# Side-chain replacements in a minibinder against serine/arginine repetitive matrix protein 1

The target is serine/arginine repetitive matrix protein 1 from Mycobacteroides, possibly a single domain of it.

Target sequence: MTTLDLFRAAVEARDVSALEPLFIEDARFYSPMKFSAFVGRPVVLKVFGVLLTQVFEDFRYVGELAGTAETAGGNSVESHLMVFRATVGDKQVHGIDLVQLDEAGLIQEFTVMLRPRSALDAAAQKVAAGLVAEGLLPASALAF

Starting binder sequence: GLSLRELKELQKEIHPEDREFVKNLDISDENKKYLLEFIDDFKEPKMAELDIAIAEEERRRGQ

Here is the predicted structure of the unmutated complex.
């Protein structure tokens, strides 16, 4: 089983604990909402928990492209584009996860891109609620 | 609609307390940066609406 096979299996099972050994300790997660990353396996796993249980419905991967691409830091590494479909509320999502591996085959960077803008906006609302539930934002952040 | 005073009170509540919460978290400065950017962009359209509403109300009262 490859890292990507194990990752797909964990996501389809919504099993966040199965994701933990697949990431390096200082892994970076780049959301489609902000340029800055979440950094570190513990916070990255919290974010996956929010995404898998509170944001995306009917989530499935529908294709994979493999090759070589630069990380945010400019290093050329083994890279996988995993094409996904999902819904967020009543909005359909087309998305791509860029999964980039280190020399040991573990995930060092994970970048999510999705369309259209209305689905991204809906996802941002649900992410905000999830971050509040995880103690990363105050409840007043949801006011308005 | 809300009064000018009520609009200005809403504006105050949106910014300082939420940012201070994040600044006091026991997490890395890099993760705080993400959350602060999230707060700013998540609330920015609402702040623009409040700025417009406040300006409209100030114009009415100043005329």
């Amino acid at each position: 089983m490859t890292t990507l096979d194990l990752f797909r299996a964990a996501v389809e099972a919504r099993d966040v604990s199965a994701l933990e050994p697949l990431f390096i300790e200082d892994a970076r997660f780049y959301s489609p909402m902000k340029f800055s990353a979440f950094v570190g396996r513990p916070v990255v796993l919290k974010v996956f928990g929010v995404l898998l249980t509170q944001v995306f419905e009917d989530f499935r991967y529908v294709g994979e492209l493999a090759g070589t691409a630069e990380t945010a830091g400019g290093n050329s590494v083994e890279s996988h584009l995993m094409v996904f479909r999902a819904t967020v509320g009543d909005k359909q999502v087309h998305g791509i996860d860029l999964v980039q591996l280190d020399e040991a085959g573990l995930i060092q960077e994970f970048t999510v891109m999705l369309r259209p803008r209305s689905a991204l906006d809906a996802a941002a609302q649900k992410v905000a609620a999830g971050l509040v539930a995880e103690g990363l934002l105050p409840a007043s952040a949801l006011a308005f | 609609g809300l009064s000018l005073r009520e609009l200005k009170e809403l504006q105050k509540e949106i910014h300082p307390e939420d940012r201070e919460f994040v600044k006091n978290l026991d997490i890395s400065d890099e993760n705080k940066k993400y959350l602060l950017e999230f707060i700013d962009d998540f609330k920015e359209p609402k702040m623009a609406e409040l700025d417009i509403a406040i300006a409209e109300e100030e114009r009415r009262r100043g005329q």

All structures and binding effects described here were predicted by computation, and none was measured.

## L7→K + D18→N

Making L7→K + D18→N in the binder's first helix gave a better predicted binder than the starting design. L7 had no stable contact, whereas K7 lay against target F144, as lysine's long hydrocarbon stem allows. N18 kept aspartate's contacts with target P138 and S140, including the S140 hydrogen bond, and also reached A141. Around target F144, binder Q11 came into contact while I14 and L50 drew away. Either replacement could have been responsible, and both were carried into the incumbent, the best design so far.

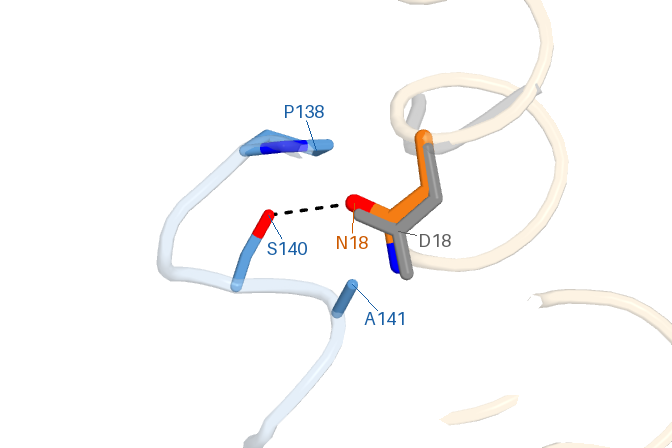
D18→N beside target P138, S140 and A141, with the old side chain in gray, the new one in orange and target residues in blue. Dashes in these pictures mark polar contacts in a single prediction; a bond that most other predictions lack is treated as absent in the text.

## L35→A

The predicted effect of L35→A, in the second helix, was negative. Leucine had nestled against target F38, L136 and L137, but alanine only grazed the two leucines. Shortening the side chain probably left this hydrophobic patch underfilled, and L35 was kept.

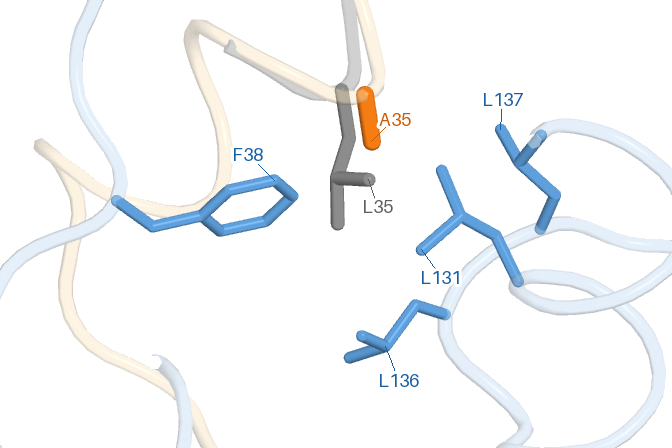
L35→A near target F38, L131, L136 and L137.

## N18→P + F38→W

N18→P + F38→W made a much poorer predicted binder, with no reliable placement on the target. In the incumbent, N18 hydrogen-bonded to target S140, and binder F38, in the second helix, rested against target K34, V127, A128 and L137. Proline cannot make that side-chain bond and can disturb a helix, while tryptophan needs extra room. This design alone could not separate the two effects.

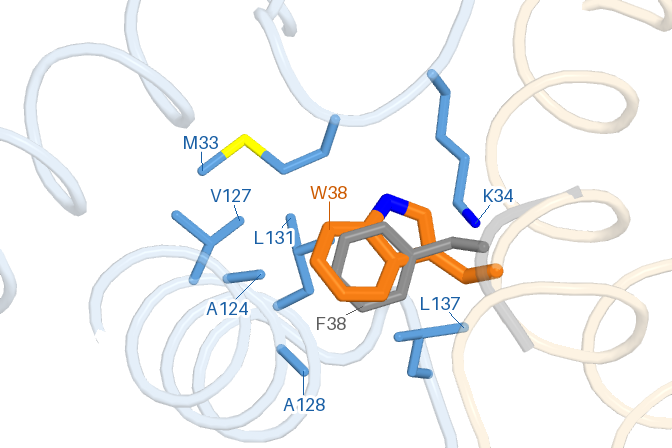
F38→W among target M33, K34, A124, V127, A128, L131 and L137.

## F38→W

On its own, F38→W left predicted binding essentially unchanged. Tryptophan kept phenylalanine's partners and extended to target M33 and A124, so the larger ring fitted without a clear benefit. That pointed to proline, alone or in combination, as the likely trouble in the previous design. The incumbent stayed.

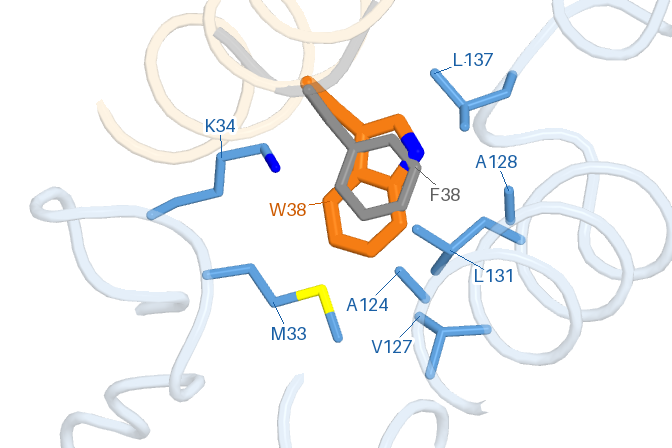
F38→W as a single replacement, with target M33, K34, A124, V127, A128, L131 and L137.

## N18→F + F38→I

With N18→F + F38→I, the predicted effect was strongly negative, and no dependable complex emerged. Phenylalanine at binder position 18 offered a bulky ring with no hydrogen-bonding group for target S140. Isoleucine at position 38 was hydrophobic but shorter and branched near the backbone, so it may have fallen short of target V127 and A128. Neither was kept.

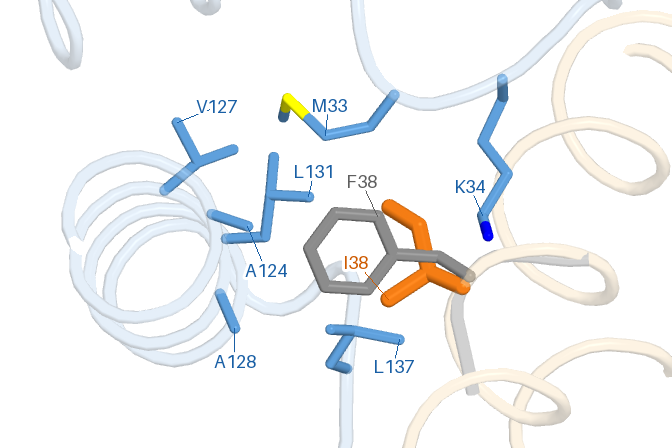
F38→I near target K34, V127, A128 and L137.

## K33→Y + Y34→G

The design carrying K33→Y + Y34→G was a far poorer predicted binder and could not be positioned with confidence. Binder K33 had merely brushed target S36. Y34, however, had hydrogen-bonded to target S31 and covered K34, S36 and F38 in a target loop. Glycine removed that whole side chain and tends to loosen helices, making it the likelier cause, though the replacements were not tested apart.

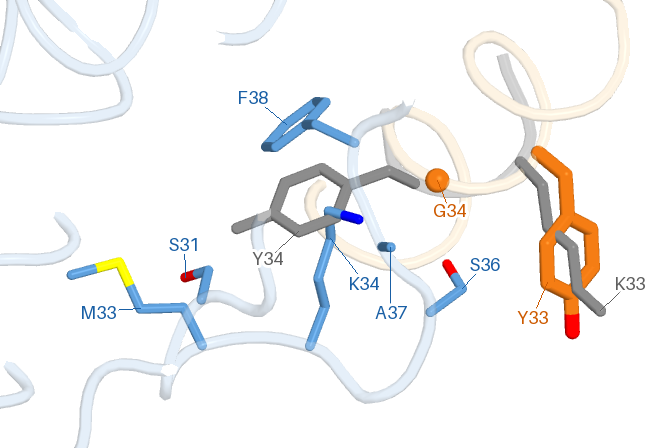
K33→Y + Y34→G beside target S31, K34, S36, A37 and F38.

## K7→H + V22→A + E30→S

Together, K7→H + V22→A + E30→S had a large negative predicted effect, leaving the binder's position uncertain. In the incumbent, K7 touched target F144, V22 skimmed target L136 and L137, and E30 formed a salt bridge with R28 on a target strand while leaning on V39. Short, neutral serine could not supply that salt bridge. This was a plausible cost, but the other two replacements may have contributed.

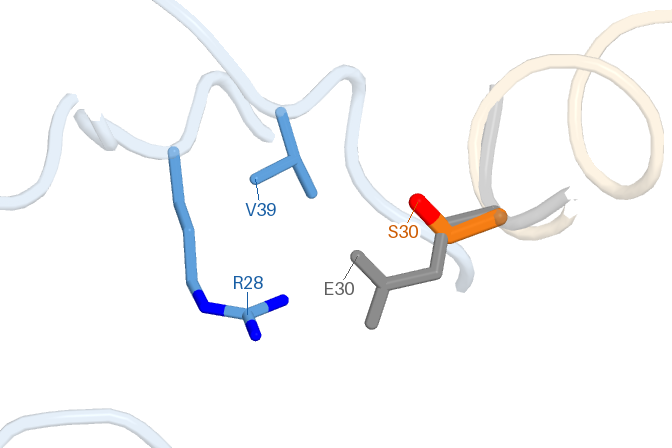
E30→S with target R28 and V39.

## F38→N

F38→N alone produced a much poorer predicted binder, for which no trustworthy pose was found. A small polar amide replaced the ring that had lain against target K34, V127, A128 and L137. Since tryptophan had been tolerated, the likely lesson was that this site needs a sizeable nonpolar side chain.

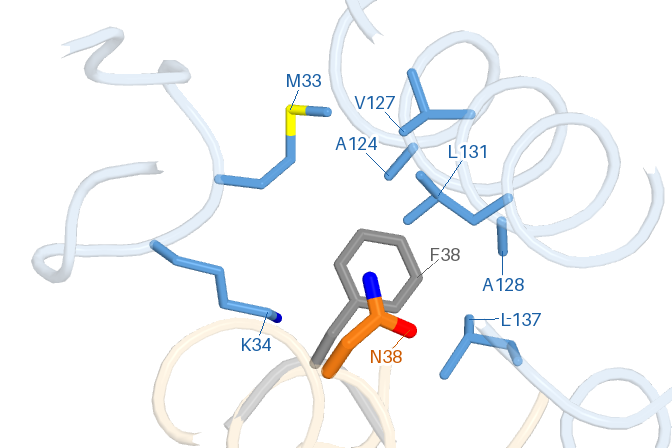
F38→N facing target K34, V127, A128 and L137.

## L35→K + F42→M

The predicted effect of L35→K + F42→M was sharply negative, and the binding arrangement became unreliable. Lysine introduced a charge where leucine had met target F38, L136 and L137, none of which has a side chain that can compensate for it. Methionine replaced a second-helix ring that had rested on target A128. Lysine was the more suspect change because methionine preserved nonpolar character, but the pair did not settle this.

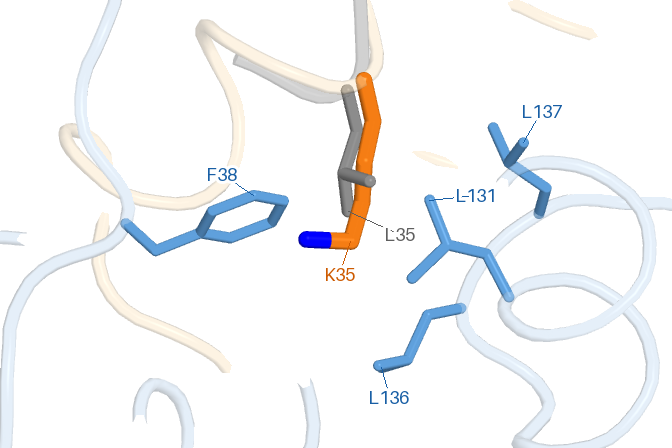
L35→K by target F38, L131, L136 and L137.

## N31→E + D41→S

N31→E + D41→S yielded a poorer predicted binder that sat differently on the target. N31 had hydrogen-bonded to the backbone of target V39, and D41 had formed a salt bridge with target K34. Both bonds disappeared, with E31 only glancing off target K46 and S41 off target M33. The salt bridge between binder E30 and target R28 went too. New packing elsewhere, including binder L35 against target L131, apparently did not make up for these polar anchors.

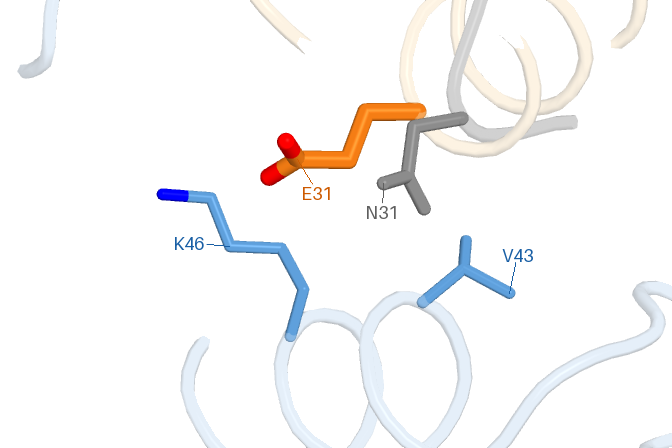
N31→E with target V43 and K46, the old binder superposed on the new pose.

## L10→I

L10→I gave a better predicted binder. Both side chains lay against target F144 from the first helix, and binder K46 actually stopped packing on that ring. The contacts did not explain the gain, although isoleucine's different branching may have fitted more snugly. This design became the incumbent.

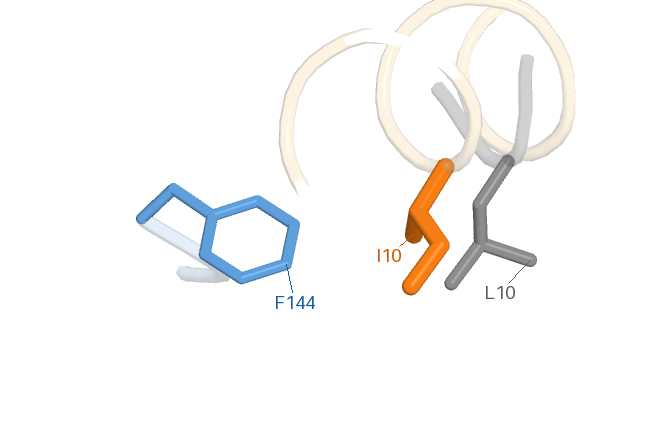
L10→I against target F144.

## K7→M + E37→Q + D41→E

For K7→M + E37→Q + D41→E, the predicted effect was negative. M7 still touched target F144, and E41 preserved the salt bridge with target K34. Q37 kept the hydrogen bond to target S36 but lost contact with K34, while binder F38 slipped away from target L131. Removing a negative charge beside the target's lysine may have mattered, though no replacement was isolated. None was retained.

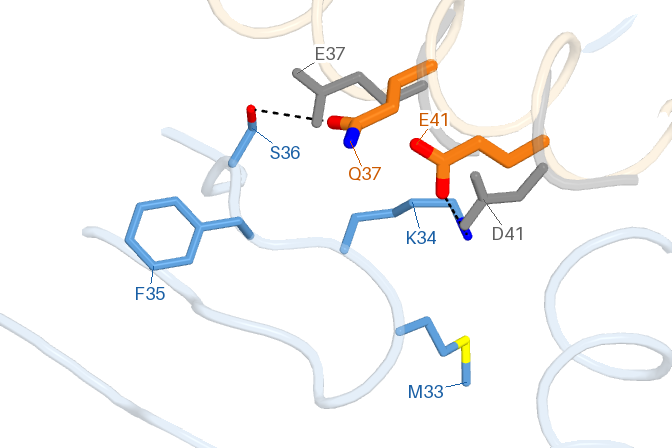
E37→Q + D41→E alongside target M33, K34, F35 and S36.

## L2→A + L35→F

A far poorer predicted binder came from L2→A + L35→F, with no well-defined pose. L2, in the binder's opening loop, had been touching target F144, and alanine offered much less reach. At position 35, a rigid ring may have crowded target F38, L136 and L137. Alanine, lysine and phenylalanine had now all appeared there in poorer designs, suggesting a preference for leucine, although only alanine was tested alone.

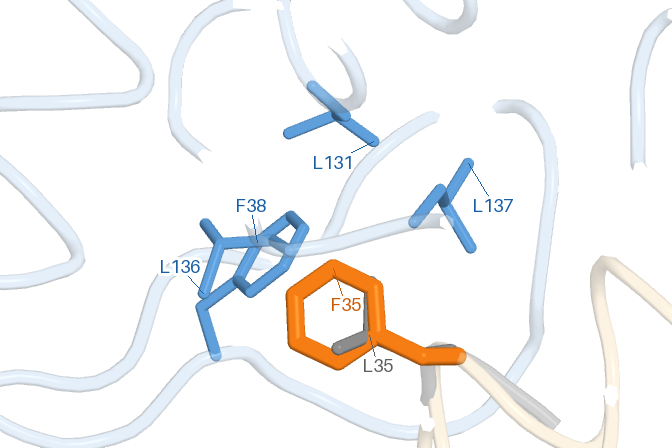
L35→F next to target F38, L131, L136 and L137.

## I10→A + Q11→L + N18→D

I10→A + Q11→L + N18→D had a negative predicted effect. A10 no longer held contact with target F144, and binder K7 left it as well. L11 stayed on that ring but gave up glutamine's hydrogen bond to the backbone of target A143. D18 retained asparagine's partners and its bond to target S140. Thinner packing around F144 was a reasonable, unproven explanation, and the incumbent stood.

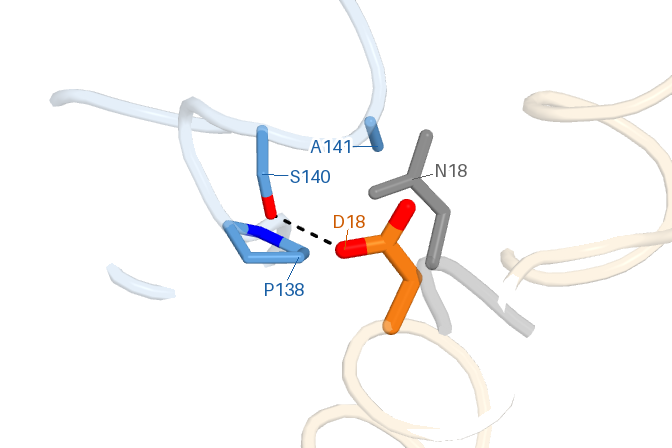
N18→D with target P138, S140 and A141.

## I27→L + Y34→V + F38→M

The combination I27→L + Y34→V + F38→M was a better predicted binder. Loop position 27 remained only lightly in touch with target L136. V34 lost tyrosine's hydrogen bond to target S31 but still covered K34, S36, A37 and F38 on the target. M38 kept target K34, A128 and L131 while giving up M33, V127 and L137.

These losses offered no obvious reason for the improvement, and no single replacement could be credited. They did indicate that neither aromatic ring was essential in this combination. All three replacements entered the incumbent.

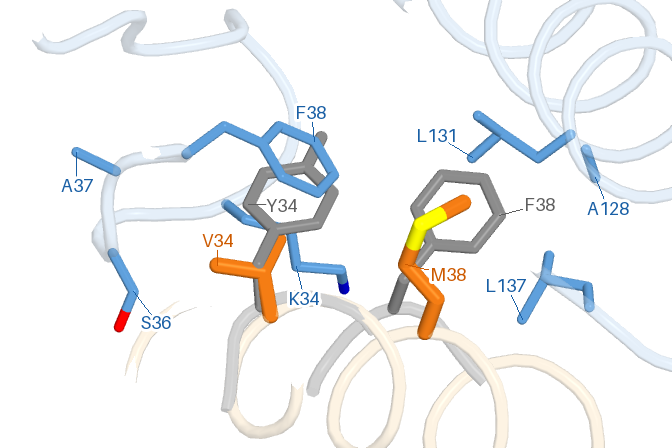
Y34→V + F38→M among target K34, S36, A37, F38, A128, L131 and L137.

## F42→M

The predicted effect of F42→M by itself was positive. Phenylalanine had pressed on target A128, whereas methionine made light contact with A128, L137, A141 and L142. Its flexible chain may have followed this nonpolar surface better than a rigid ring. M42 was carried forward. The result also cast more suspicion on lysine in L35→K + F42→M, though the surrounding binder had since changed.

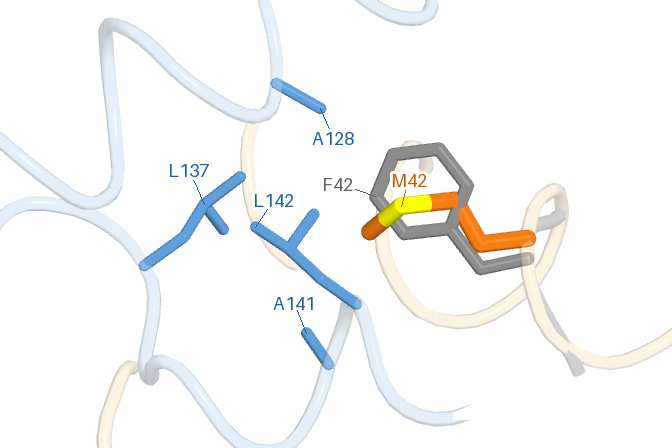
F42→M near target A128, L137, A141 and L142.

## E30→M + K46→F

E30→M + K46→F resulted in a much poorer predicted binder. M30 still lay on target V39 but could not form the salt bridge with R28. F46, in the second helix, kept contact with target F144 but lost lysine's hydrogen bonds to the backbone of A141 and A143. Binder L2, K7 and I10 also left F144. Each replacement preserved packing at the expense of polar bonds, which probably contributed to the decline, and neither was adopted.

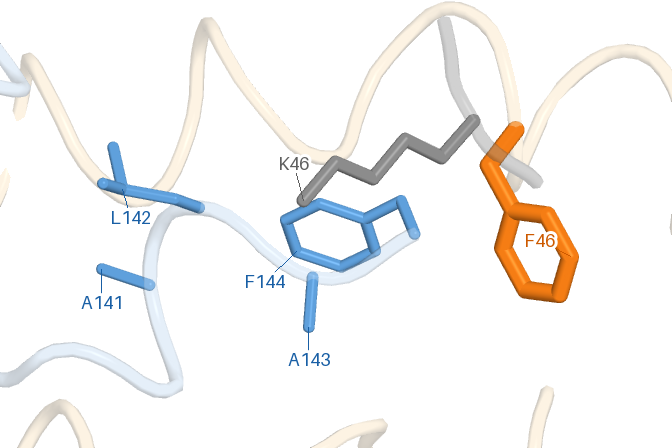
K46→F beside target A141, L142, A143 and F144.

## I14→L

With I14→L, the predicted effect was large and negative. Isoleucine had rested on target S140, but leucine found no lasting partner, and binder L2, K7 and I10 all lost target F144. Such widespread losses from a change in branching suggested that I14 helped position the first helix. Isoleucine stayed.

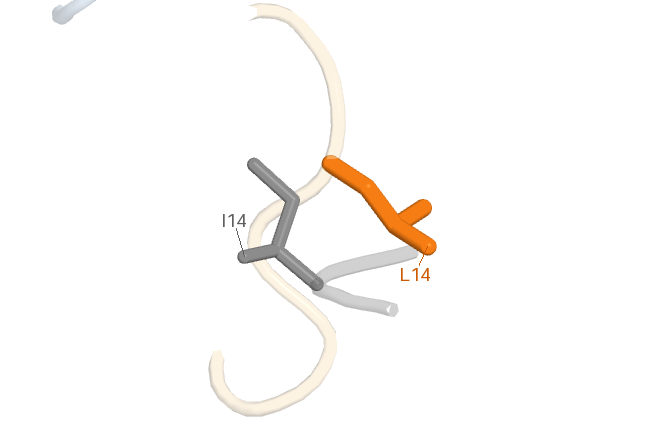
I14→L, with the old binder superposed on the new pose and no target residue near enough to be drawn.

## Q11→L + P45→E

Q11→L + P45→E made a better predicted binder. L11 again packed against target F144 without the hydrogen bond to A143, this time with I10 and N18 in place. Neither proline nor glutamate at position 45 had a stable target contact, but removing proline may have steadied the second helix. Nearby, binder I39 gained target P138, and M42 settled more firmly onto target A128 and A141. Both replacements were kept, with their separate contributions unknown.

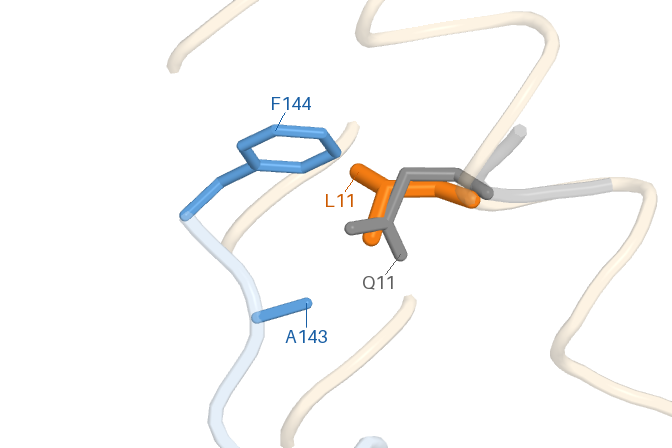
Q11→L with target A143 and F144.

## The resulting binder

The best design overall carried L7→K + L10→I + Q11→L + D18→N + I27→L + Y34→V + F38→M + F42→M + P45→E. It was a far better predicted binder than the starting design, and its interface was modelled with confidence.

Final binder sequence: GLSLREKKEILKEIHPENREFVKNLDLSDENKKVLLEMIDDMKEEKMAELDIAIAEEERRRGQ

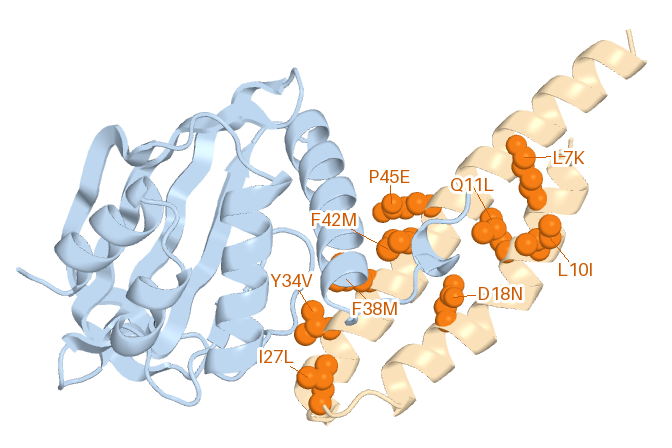
The whole final complex, with the target in pale blue, the binder in pale orange and the side chains that differ from the start as orange spheres.

## What the predictions favor against this target

The predictions favored a nonpolar center on the binder's second helix. Leucine suited position 35, facing target F38, L136 and L137. Position 38 worked with phenylalanine, tryptophan or, alongside other replacements, methionine, while methionine outperformed phenylalanine at 42. Valine was enough at 34 in the combination tested. Binder F21, L25 and I39 added packing along the target's G135–P138 loop, but were never varied.

Around that center, the favored designs kept their polar partners: binder E30 with target R28, N31 with the target V39 backbone, E37 with target S36, and D41 with target K34. They also kept binder K46. The evidence for these came from combined replacements, so their individual worth remained uncertain.

At the target's C-terminal end, the predictions favored surrounding F144 with binder L2, K7, I10 and L11. Isoleucine was preferred to leucine at both 10 and 14, and position 18 was best served by a small side chain able to hydrogen-bond to target S140, with asparagine in the best design.

The clearest replacements to avoid were alanine at binder position 35, asparagine at 38 and leucine at 14, each a poorer predicted binder on its own. With less certainty, the predictions also argued against a charge or ring at 35, glycine at 34, proline or phenylalanine at 18, and giving up either salt bridge.